# Nanobody mutants against a DUF86 domain-containing protein

The target was a DUF86 domain-containing protein from unclassified Halobacteriales, and the binder was a nanobody. Every structure and every binding effect described here came from computation, none from a measurement, so whether any of these designs really binds is unknown. Residues are numbered sequentially along each chain, not by an antibody scheme.

Target sequence, possibly one domain of the protein: MTDRTVAAEKLRLVDQYTDELREMRDVPRDEYLADVMRQRAVERSFMNAIQACIDIAEHVRATEGLAPDGTSKEAVEALGDAGIVSAETESRLIEAVGFRNVLAHRYGSIDHDVVYDLLHEDVAWLERFKREVARWLAE

Starting nanobody, the first current lead: EVQLQASGGGLVQAGGSLRLSCAASRSIEDFMLGGWYRQAPGKQRELVASIFDDGIIEYPDSVKGRFAISRDNAENTVYLQMNSLKPEDTAVYYCNTFNLDEGSFWGQGTQVTVSS

The two are predicted to dock like this:
Amino acid sequence: MTDRTVAAEKLRLVDQYTDELREMRDVPRDEYLADVMRQRAVERSFMNAIQACIDIAEHVRATEGLAPDGTSKEAVEALGDAGIVSAETESRLIEAVGFRNVLAHRYGSIDHDVVYDLLHEDVAWLERFKREVARWLAE
Amino acid sequence: EVQLQASGGGLVQAGGSLRLSCAASRSIEDFMLGGWYRQAPGKQRELVASIFDDGIIEYPDSVKGRFAISRDNAENTVYLQMNSLKPEDTAVYYCNTFNLDEGSFWGQGTQVTVSS
């Protein structure tokens, strides 16, 4: 069914924003903490990547008939319950929904040391999400 | 459009080995993943190996340690080395590839029969 074309298009966005994050992470911590423009660009790329993952979850939930309407967390949970993403990826994406909300709603309270840590440690789950969804799309 | 040709199946005794090949009609360097699946009579098709463009390889527990997937971009071919074969590995084996622009392409199946 061509509805998987929409998921593939959104997965391309995940790939694009993940590449942006990888390009922006090669700086020392003290330089990152002093560079407001890089901070903002990193935050935007994280928000966009996470949103694309959420959009995939909501689209797949609806088109595959996995669960009735619900929250973004419930859409992510539906993907895990259906075996489309692993439990590890499900857990990390649920945490990422919370992080996206912090970025979107509490700009002045952002802990830039935490974002720096995520930039260097946490991009791998985005790649895993991409692989798991791609495998499901290929089936 | 990509055409995939799966080959290398046959009859083999339990404990034996086979090497399956999936030759693509064009370069597969840009494809996001390649995979091998199998389907036994009366069962659903199941994944037996995946290889991704980032080099990550995945196997289900039923074949882990016995099967090895690899890719040769110069030959436009994805391979499945199957060792320590068991009668329950008897199935038609299918290869596929996937990219975001065109979706999934499937090869014709190749029969693998493992006798006890």

## F52->V/D54->E/D101->Q/S104->F

This mutant carried two swaps in CDR2, F52->V and D54->E, and two in CDR3, D101->Q and S104->F. It ranked far worse than the starting design, which stayed the current lead. In that lead, F52 lay against the target's R131, D54 formed a salt bridge with the same arginine, D101 formed one with the target's R12, and the S104 side chain hydrogen-bonded to the backbone of A138. No reliable pose emerged for the mutant, so its new contacts are unknown. One likely factor is that glutamine, being uncharged, could not replace the D101 salt bridge, but the four effects cannot be separated.

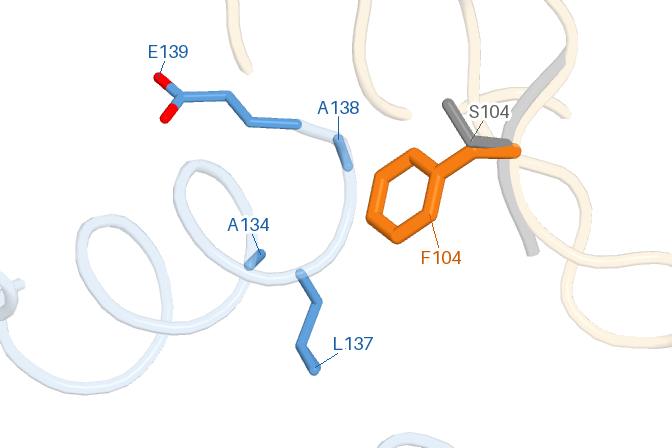
Close-up of S104->F, with the old side chain in gray, the new one in orange and target residues A134, L137, A138 and E139 in blue; the mutant is laid onto the earlier design's pose. Throughout, dashed lines are the polar contacts of just the one model drawn; some don't hold up in repeat predictions, and the text doesn't count them.

## S50->G/F52->L/F98->W/D101->R

Here the swaps were S50->G and F52->L in CDR2, with F98->W and D101->R in CDR3. Computed binding went down sharply, and the starting design remained the current lead. S50 had made only marginal contact with the target's R135, whereas F98 sat against A134, L137 and A138, a largely nonpolar patch. The calculation again gave no trustworthy pose. The clearest suspect is D101->R, which probably set a positive charge against the target's R12 where a negative one had been. Tryptophan kept the aromatic character at 98, but its own effect was not isolated.

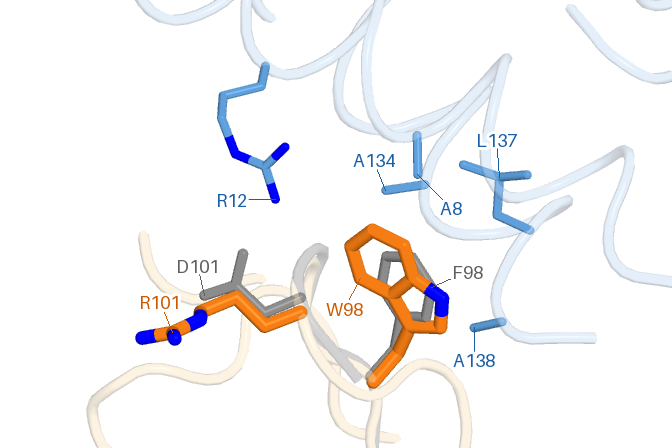
Close-up of F98->W and D101->R, laid onto the earlier design's pose, with target residues A8, R12, A134, L137 and A138.

## L33->A/F52->Y/I56->V/L100->F

The next mutant combined L33->A in CDR1, F52->Y and I56->V in CDR2, and L100->F in CDR3. It ranked better than the starting design and became the current lead, carrying all four swaps forward. Y52 kept its contact with the target's R131 and added a hydrogen bond to R135, an interaction that the hydroxyl group of tyrosine plausibly made possible. F100 still touched L11 and R12, but reached D15 instead of A8. V56 held on to R131, while A33 kept only slight contact with A134 and R135.

Other residues changed partners too. The backbone of G34 and the side chain of Y37 gained hydrogen bonds to R135, and L47 came to rest against it. In exchange, E58 lost its salt bridge with R135 and M32 its contact with A134. The gain belongs to the combination.

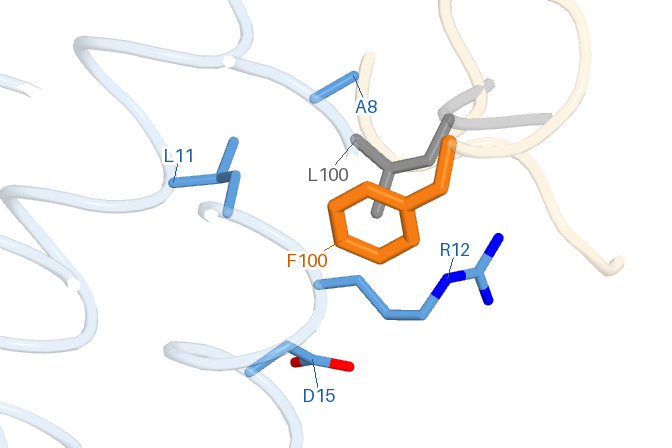
Close-up of L100->F, with target residues A8, L11, R12 and D15.

## G34->E/D101->E

This mutant paired G34->E in CDR1 with D101->E in CDR3. The predicted effect was strongly negative, and the current lead did not change. In that lead, the backbone of G34 hydrogen-bonded to the target's R135, and D101 held its salt bridge with R12. No dependable pose was found for the mutant. Lost charge is a poor explanation, since glutamate is as negative as aspartate and both swaps placed it near an arginine. The extra size of the new side chains may have mattered, though the contacts do not settle it.

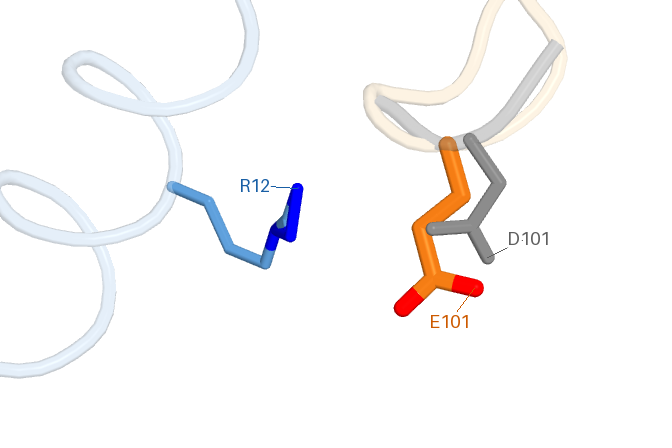
Close-up of D101->E, with target residue R12.

## G34->S/G35->R/D54->G/F98->M

Two neighboring CDR1 swaps, G34->S and G35->R, were joined by D54->G in CDR2 and F98->M in CDR3. The combination was heavily disfavored by the calculation, so the current lead was kept. There, G35 lay at the edge of the target's R135, D54 formed its salt bridge with R131, and F98 was nestled among A8, A134, L137 and A138. The mutant's pose could not be trusted. Arginine at 35 probably brought like charge toward R135, but any of the other swaps could also have contributed.

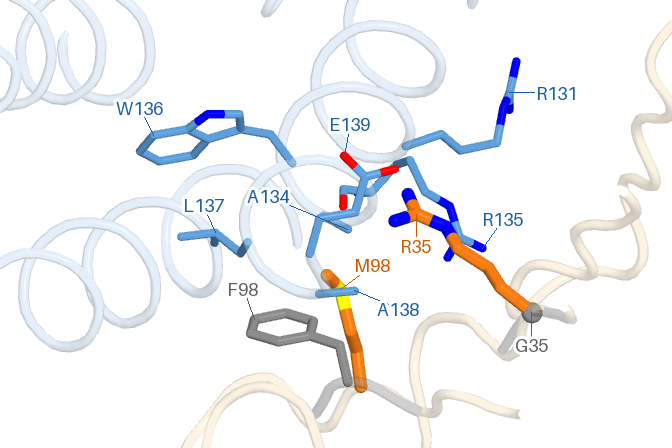
Close-up of G35->R and F98->M, laid onto the earlier design's pose, with target residues R131, A134, R135, W136, L137, A138 and E139.

## E29->S/E102->D

The swaps were E29->S in CDR1 and E102->D in CDR3. Predicted binding was stronger, and this mutant became the current lead with both swaps carried forward. Neither position had a steady contact with the target before or after the change. E29->S removed a negative charge, while E102->D kept one on a shorter side chain. The contacts therefore do not explain the improvement, and nothing shows which swap was responsible.

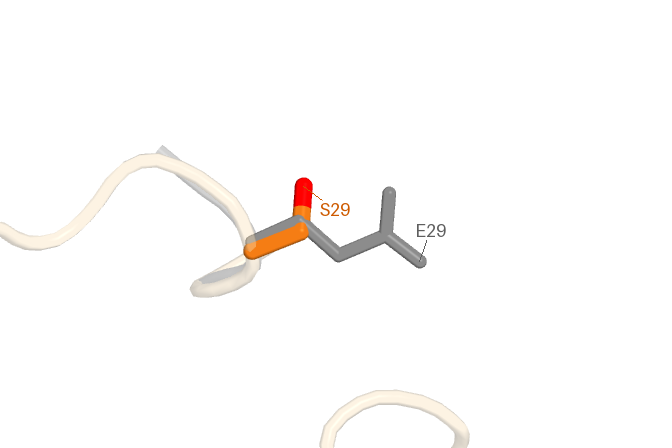
Close-up of E29->S, with no target residue close enough to be drawn.

## G34->R/S104->G

This mutant joined G34->R in CDR1 to S104->G in CDR3. It ranked far worse, leaving the current lead in place. R34 had no lasting contact with the target, and the backbone hydrogen bond from position 34 to R135 was gone. L47, in the framework, also lost its contact with R135. At 104, glycine has no side chain with which to hydrogen-bond to the backbone of A138, and only a faint touch on that residue remained. Like charge between R34 and the target's R135 may have added to the loss.

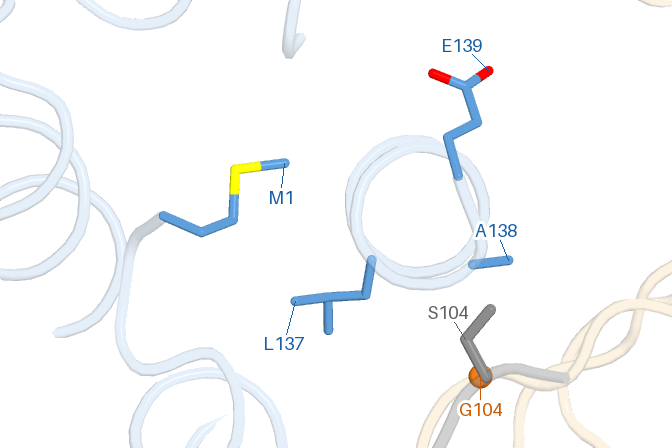
Close-up of S104->G, with target residues M1, L137, A138 and E139.

## Y52->L/D53->G

Both swaps, Y52->L and D53->G, sat side by side in CDR2. Computed binding fell by a large margin, and the current lead stood. Y52 had rested against the target's R131 and hydrogen-bonded to R135. D53 had formed a salt bridge with K130, despite lying near the like-charged D15. No firm pose was available for the mutant. A plausible reason for the drop is that neither leucine nor glycine has a polar side chain to restore those interactions.

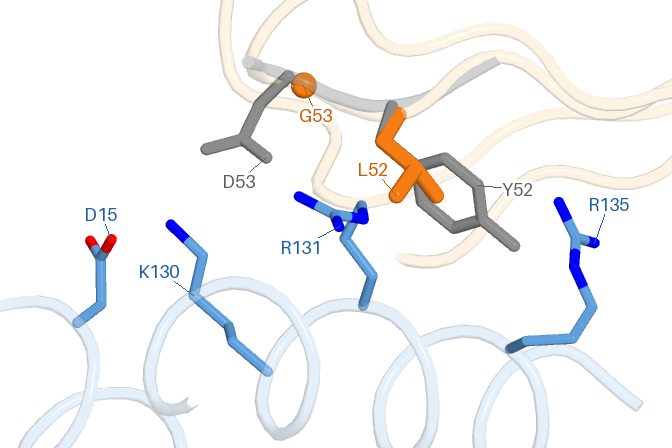
Close-up of Y52->L and D53->G, laid onto the earlier design's pose, with target residues D15, K130, R131 and R135.

## I51->L/Y52->V/F98->R/S104->G

This mutant carried I51->L and Y52->V in CDR2, plus F98->R and S104->G in CDR3. It was strongly disfavored by the calculation and did not displace the current lead. I51 had only grazed the target's R135, so the better-connected positions are the likelier sources of trouble. In particular, F98->R probably placed a charge among the nonpolar side chains of A8, A134, L137 and A138. With no reliable pose and four simultaneous changes, that remains an inference.

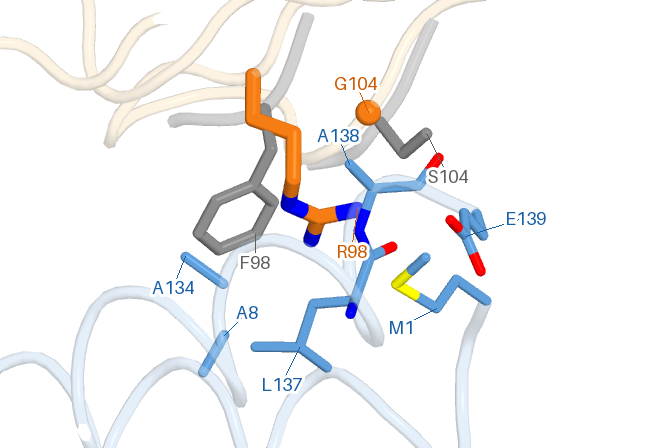
Close-up of F98->R and S104->G, laid onto the earlier design's pose, with target residues M1, A8, A134, L137, A138 and E139.

## D54->P/F100->Y

Here D54->P in CDR2 was combined with F100->Y in CDR3. Predicted binding was much weaker, and the current lead was retained. D54 had paired with the target's R131 while tolerating the like charge of E127 nearby. F100 had been in contact with L11, R12 and D15. The mutant yielded no convincing pose. Proline cannot form a salt bridge, which probably hurt at 54; whether the added hydroxyl at 100 also did harm is unresolved.

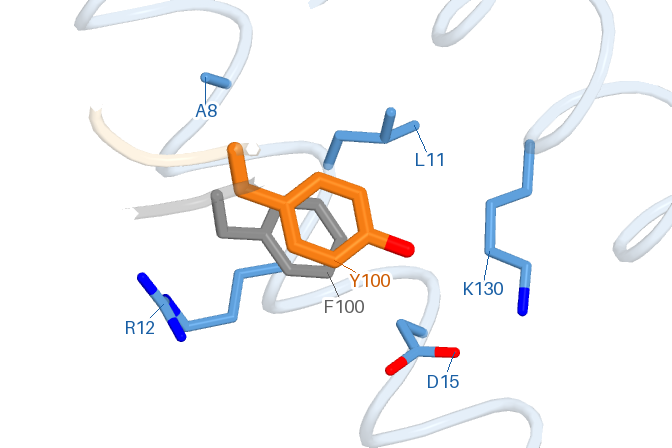
Close-up of F100->Y, laid onto the earlier design's pose, with target residues A8, L11, R12, D15 and K130.

## S50->K/D53->Y

Both swaps, S50->K and D53->Y, fell in CDR2. The mutant ranked far worse, and the current lead was unchanged. S50 sat at the margin of the target's R135, and D53 was the salt-bridge partner of K130. Lysine at 50 probably introduced repulsion with R135, while tyrosine at 53 could not supply the lost negative charge. The pose was too uncertain to show what either new side chain did.

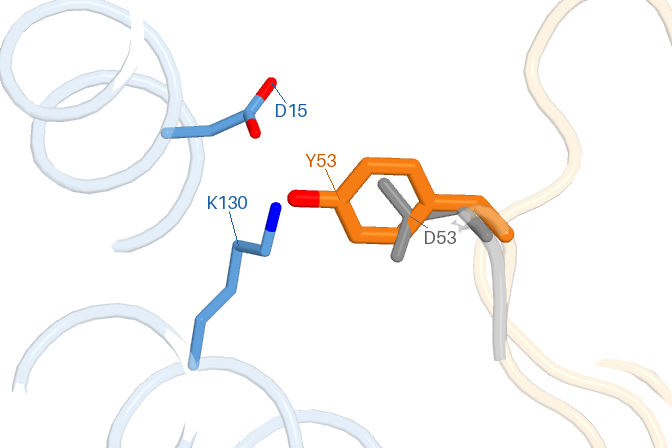
Close-up of D53->Y, laid onto the earlier design's pose, with target residues D15 and K130.

## G35->E/S50->R

This mutant set G35->E in CDR1 alongside S50->R in CDR2. The predicted effect was negative and large, so the current lead carried on. Both original residues were small and made only light contact with the target's R135. Glutamate at 35 might have been expected to attract that arginine, and arginine at 50 to repel it. The pair did poorly together, without a pose sound enough to tell the two apart; crowding by the larger side chains is one possible cause.

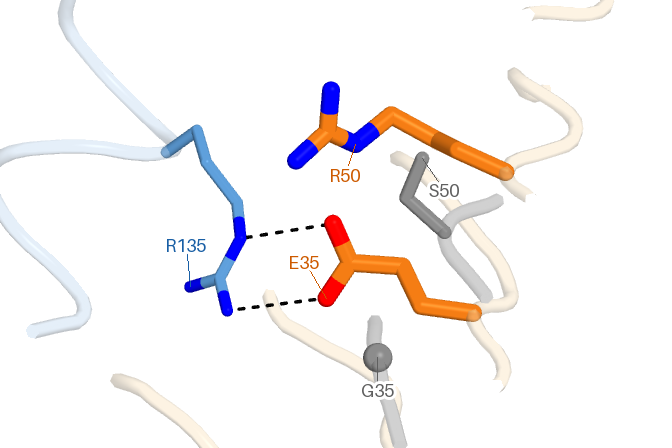
Close-up of G35->E and S50->R, with target residue R135.

## D53->E/F100->I

The swaps were D53->E in CDR2 and F100->I in CDR3. Computed binding went down steeply, and the current lead held its place. E53 preserved both the salt bridge with the target's K130 and the nearby like charge of D15, so a broken salt bridge does not account for the result. I100 kept R12 and touched A8, but lost L11 and D15. M32 meanwhile moved from K130 to L11. The smaller, nonaromatic side chain at 100 may have fitted less well, though the swaps were not tested separately.

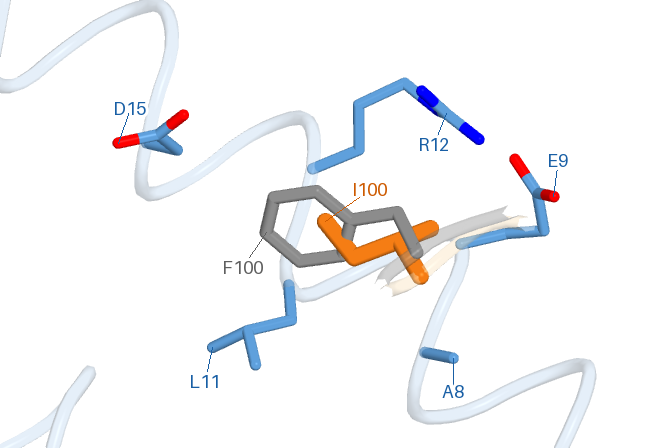
Close-up of F100->I, with target residues A8, E9, L11, R12 and D15.

## Y52->V/F98->I

This mutant joined Y52->V in CDR2 to F98->I in CDR3. It ranked far worse than the current lead, which was kept. The binder was modelled in a different place on the target: V52 lay against R40, and I98 against M37, R40, A41 and R44. The usual partners of Y52, R131 and R135, were no longer engaged by this position, nor was the patch around F98. Loss of both aromatic rings may have weakened the preference for the original site.

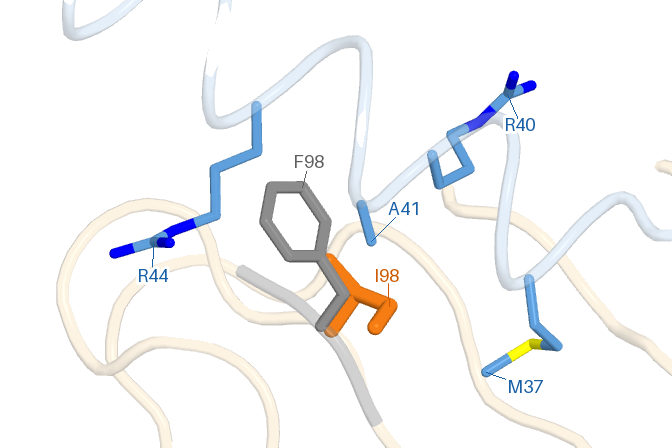
Close-up of F98->I, with the old binder laid onto the new pose and target residues M37, R40, A41 and R44.

## I51->D/Y52->R

Two adjacent CDR2 swaps, I51->D and Y52->R, made up this mutant. It was disfavored by a wide margin, and the current lead remained. Y52 had served both R131 and R135 on the target, so arginine there probably met repulsion from like charges. Aspartate at 51 had the opposite charge to R135, yet the combination still fared badly. No pose was secure enough to reveal new contacts.

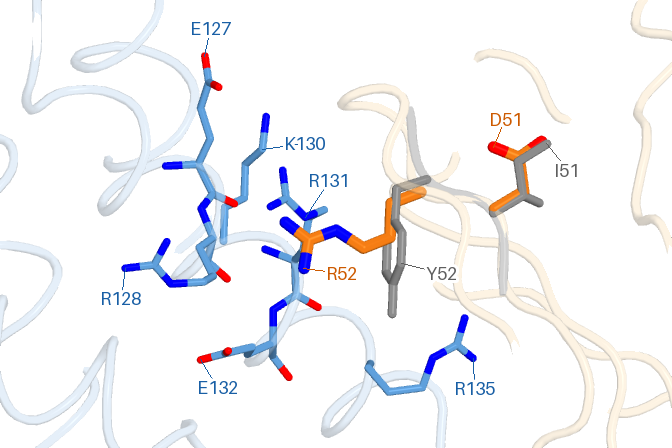
Close-up of I51->D and Y52->R, laid onto the earlier design's pose, with target residues E127, R128, K130, R131, E132 and R135.

## M32->I/G34->P

Both swaps, M32->I and G34->P, were in CDR1. The mutant ranked better and replaced the current lead, with both changes carried forward. I32 made only slight contact with the target's K130 and A134, where M32 had rested more firmly on K130. P34 kept the backbone hydrogen bond to R135. The backbone of A33 and the side chain of S50 gained hydrogen bonds to the same arginine. Proline's rigidity may have helped to hold this loop in a suitable shape, but the contribution of M32->I was not isolated.

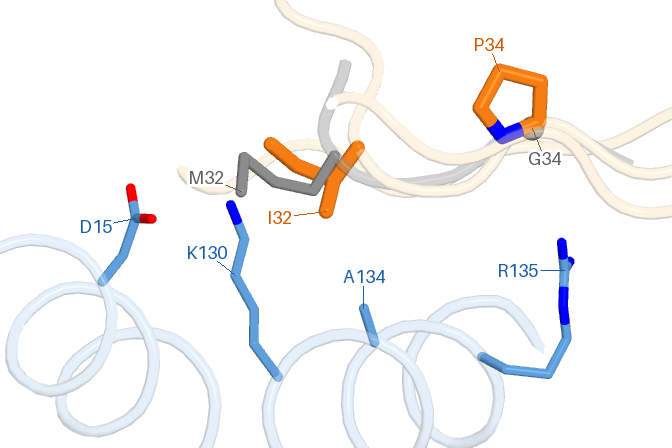
Close-up of M32->I and G34->P, with target residues D15, K130, A134 and R135.

## The final design

The last mutant was the best design overall, and it ranked far better than the starting nanobody. It combined E29->S, M32->I, L33->A, G34->P, F52->Y, I56->V, L100->F and E102->D.

Final design: EVQLQASGGGLVQAGGSLRLSCAASRSISDFIAPGWYRQAPGKQRELVASIYDDGVIEYPDSVKGRFAISRDNAENTVYLQMNSLKPEDTAVYYCNTFNFDDGSFWGQGTQVTVSS

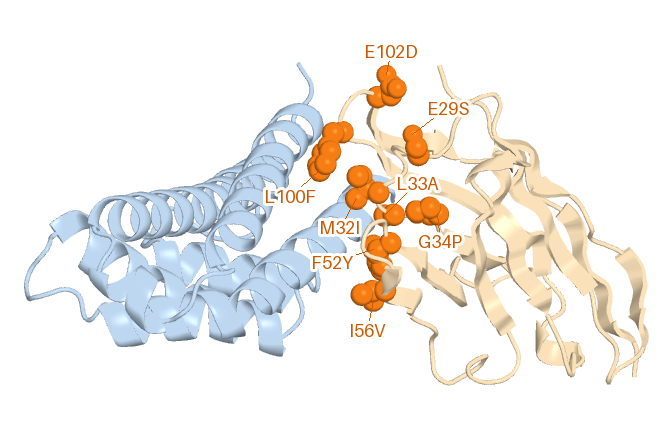
The whole final complex, with the target in pale blue, the binder in pale orange and the side chains that differ from the start as orange spheres.

## What this target wants from a binder

The predictions favor a binder that surrounds the target's R135 with hydrogen bonds while keeping added positive charge away from it. In the final model, the backbones of A33 and P34 and the side chains of Y37, S50, Y52 and N96 all bonded to this arginine. Small residues at 35 and 50 are the safer choice: every larger replacement there came in a mutant that ranked far worse, although always with another swap. At 34, proline was favored alongside M32->I, while serine, glutamate and arginine appeared only in disfavored combinations.

Position 52 appears to want an aromatic side chain that can also hydrogen-bond, and tyrosine meets both needs. Valine, leucine and arginine all occurred in mutants that fared badly. Aspartate is the favored residue at 53, 54 and 101, facing K130, R131 and R12 respectively. Negative charge alone may not suffice, because glutamate at each position also came in a losing combination.

In CDR3, phenylalanine at 98 suits the nonpolar patch of A8, A134, L137 and A138; tryptophan, methionine, isoleucine and arginine offered no predicted advantage in the combinations tried. Phenylalanine is also favored at 100, beside L11, R12 and D15, with less certainty about why tyrosine and isoleucine did poorly. Serine at 104 is worth keeping for its side-chain hydrogen bond to the backbone of A138, which neither glycine nor phenylalanine can make.

Y37, L47, N96 and W106 also touch the target in the final model, but they were never varied, so their importance is untested. The gain from E29->S/E102->D is a reminder that swaps away from the interface can matter in the calculation for reasons the contacts do not show.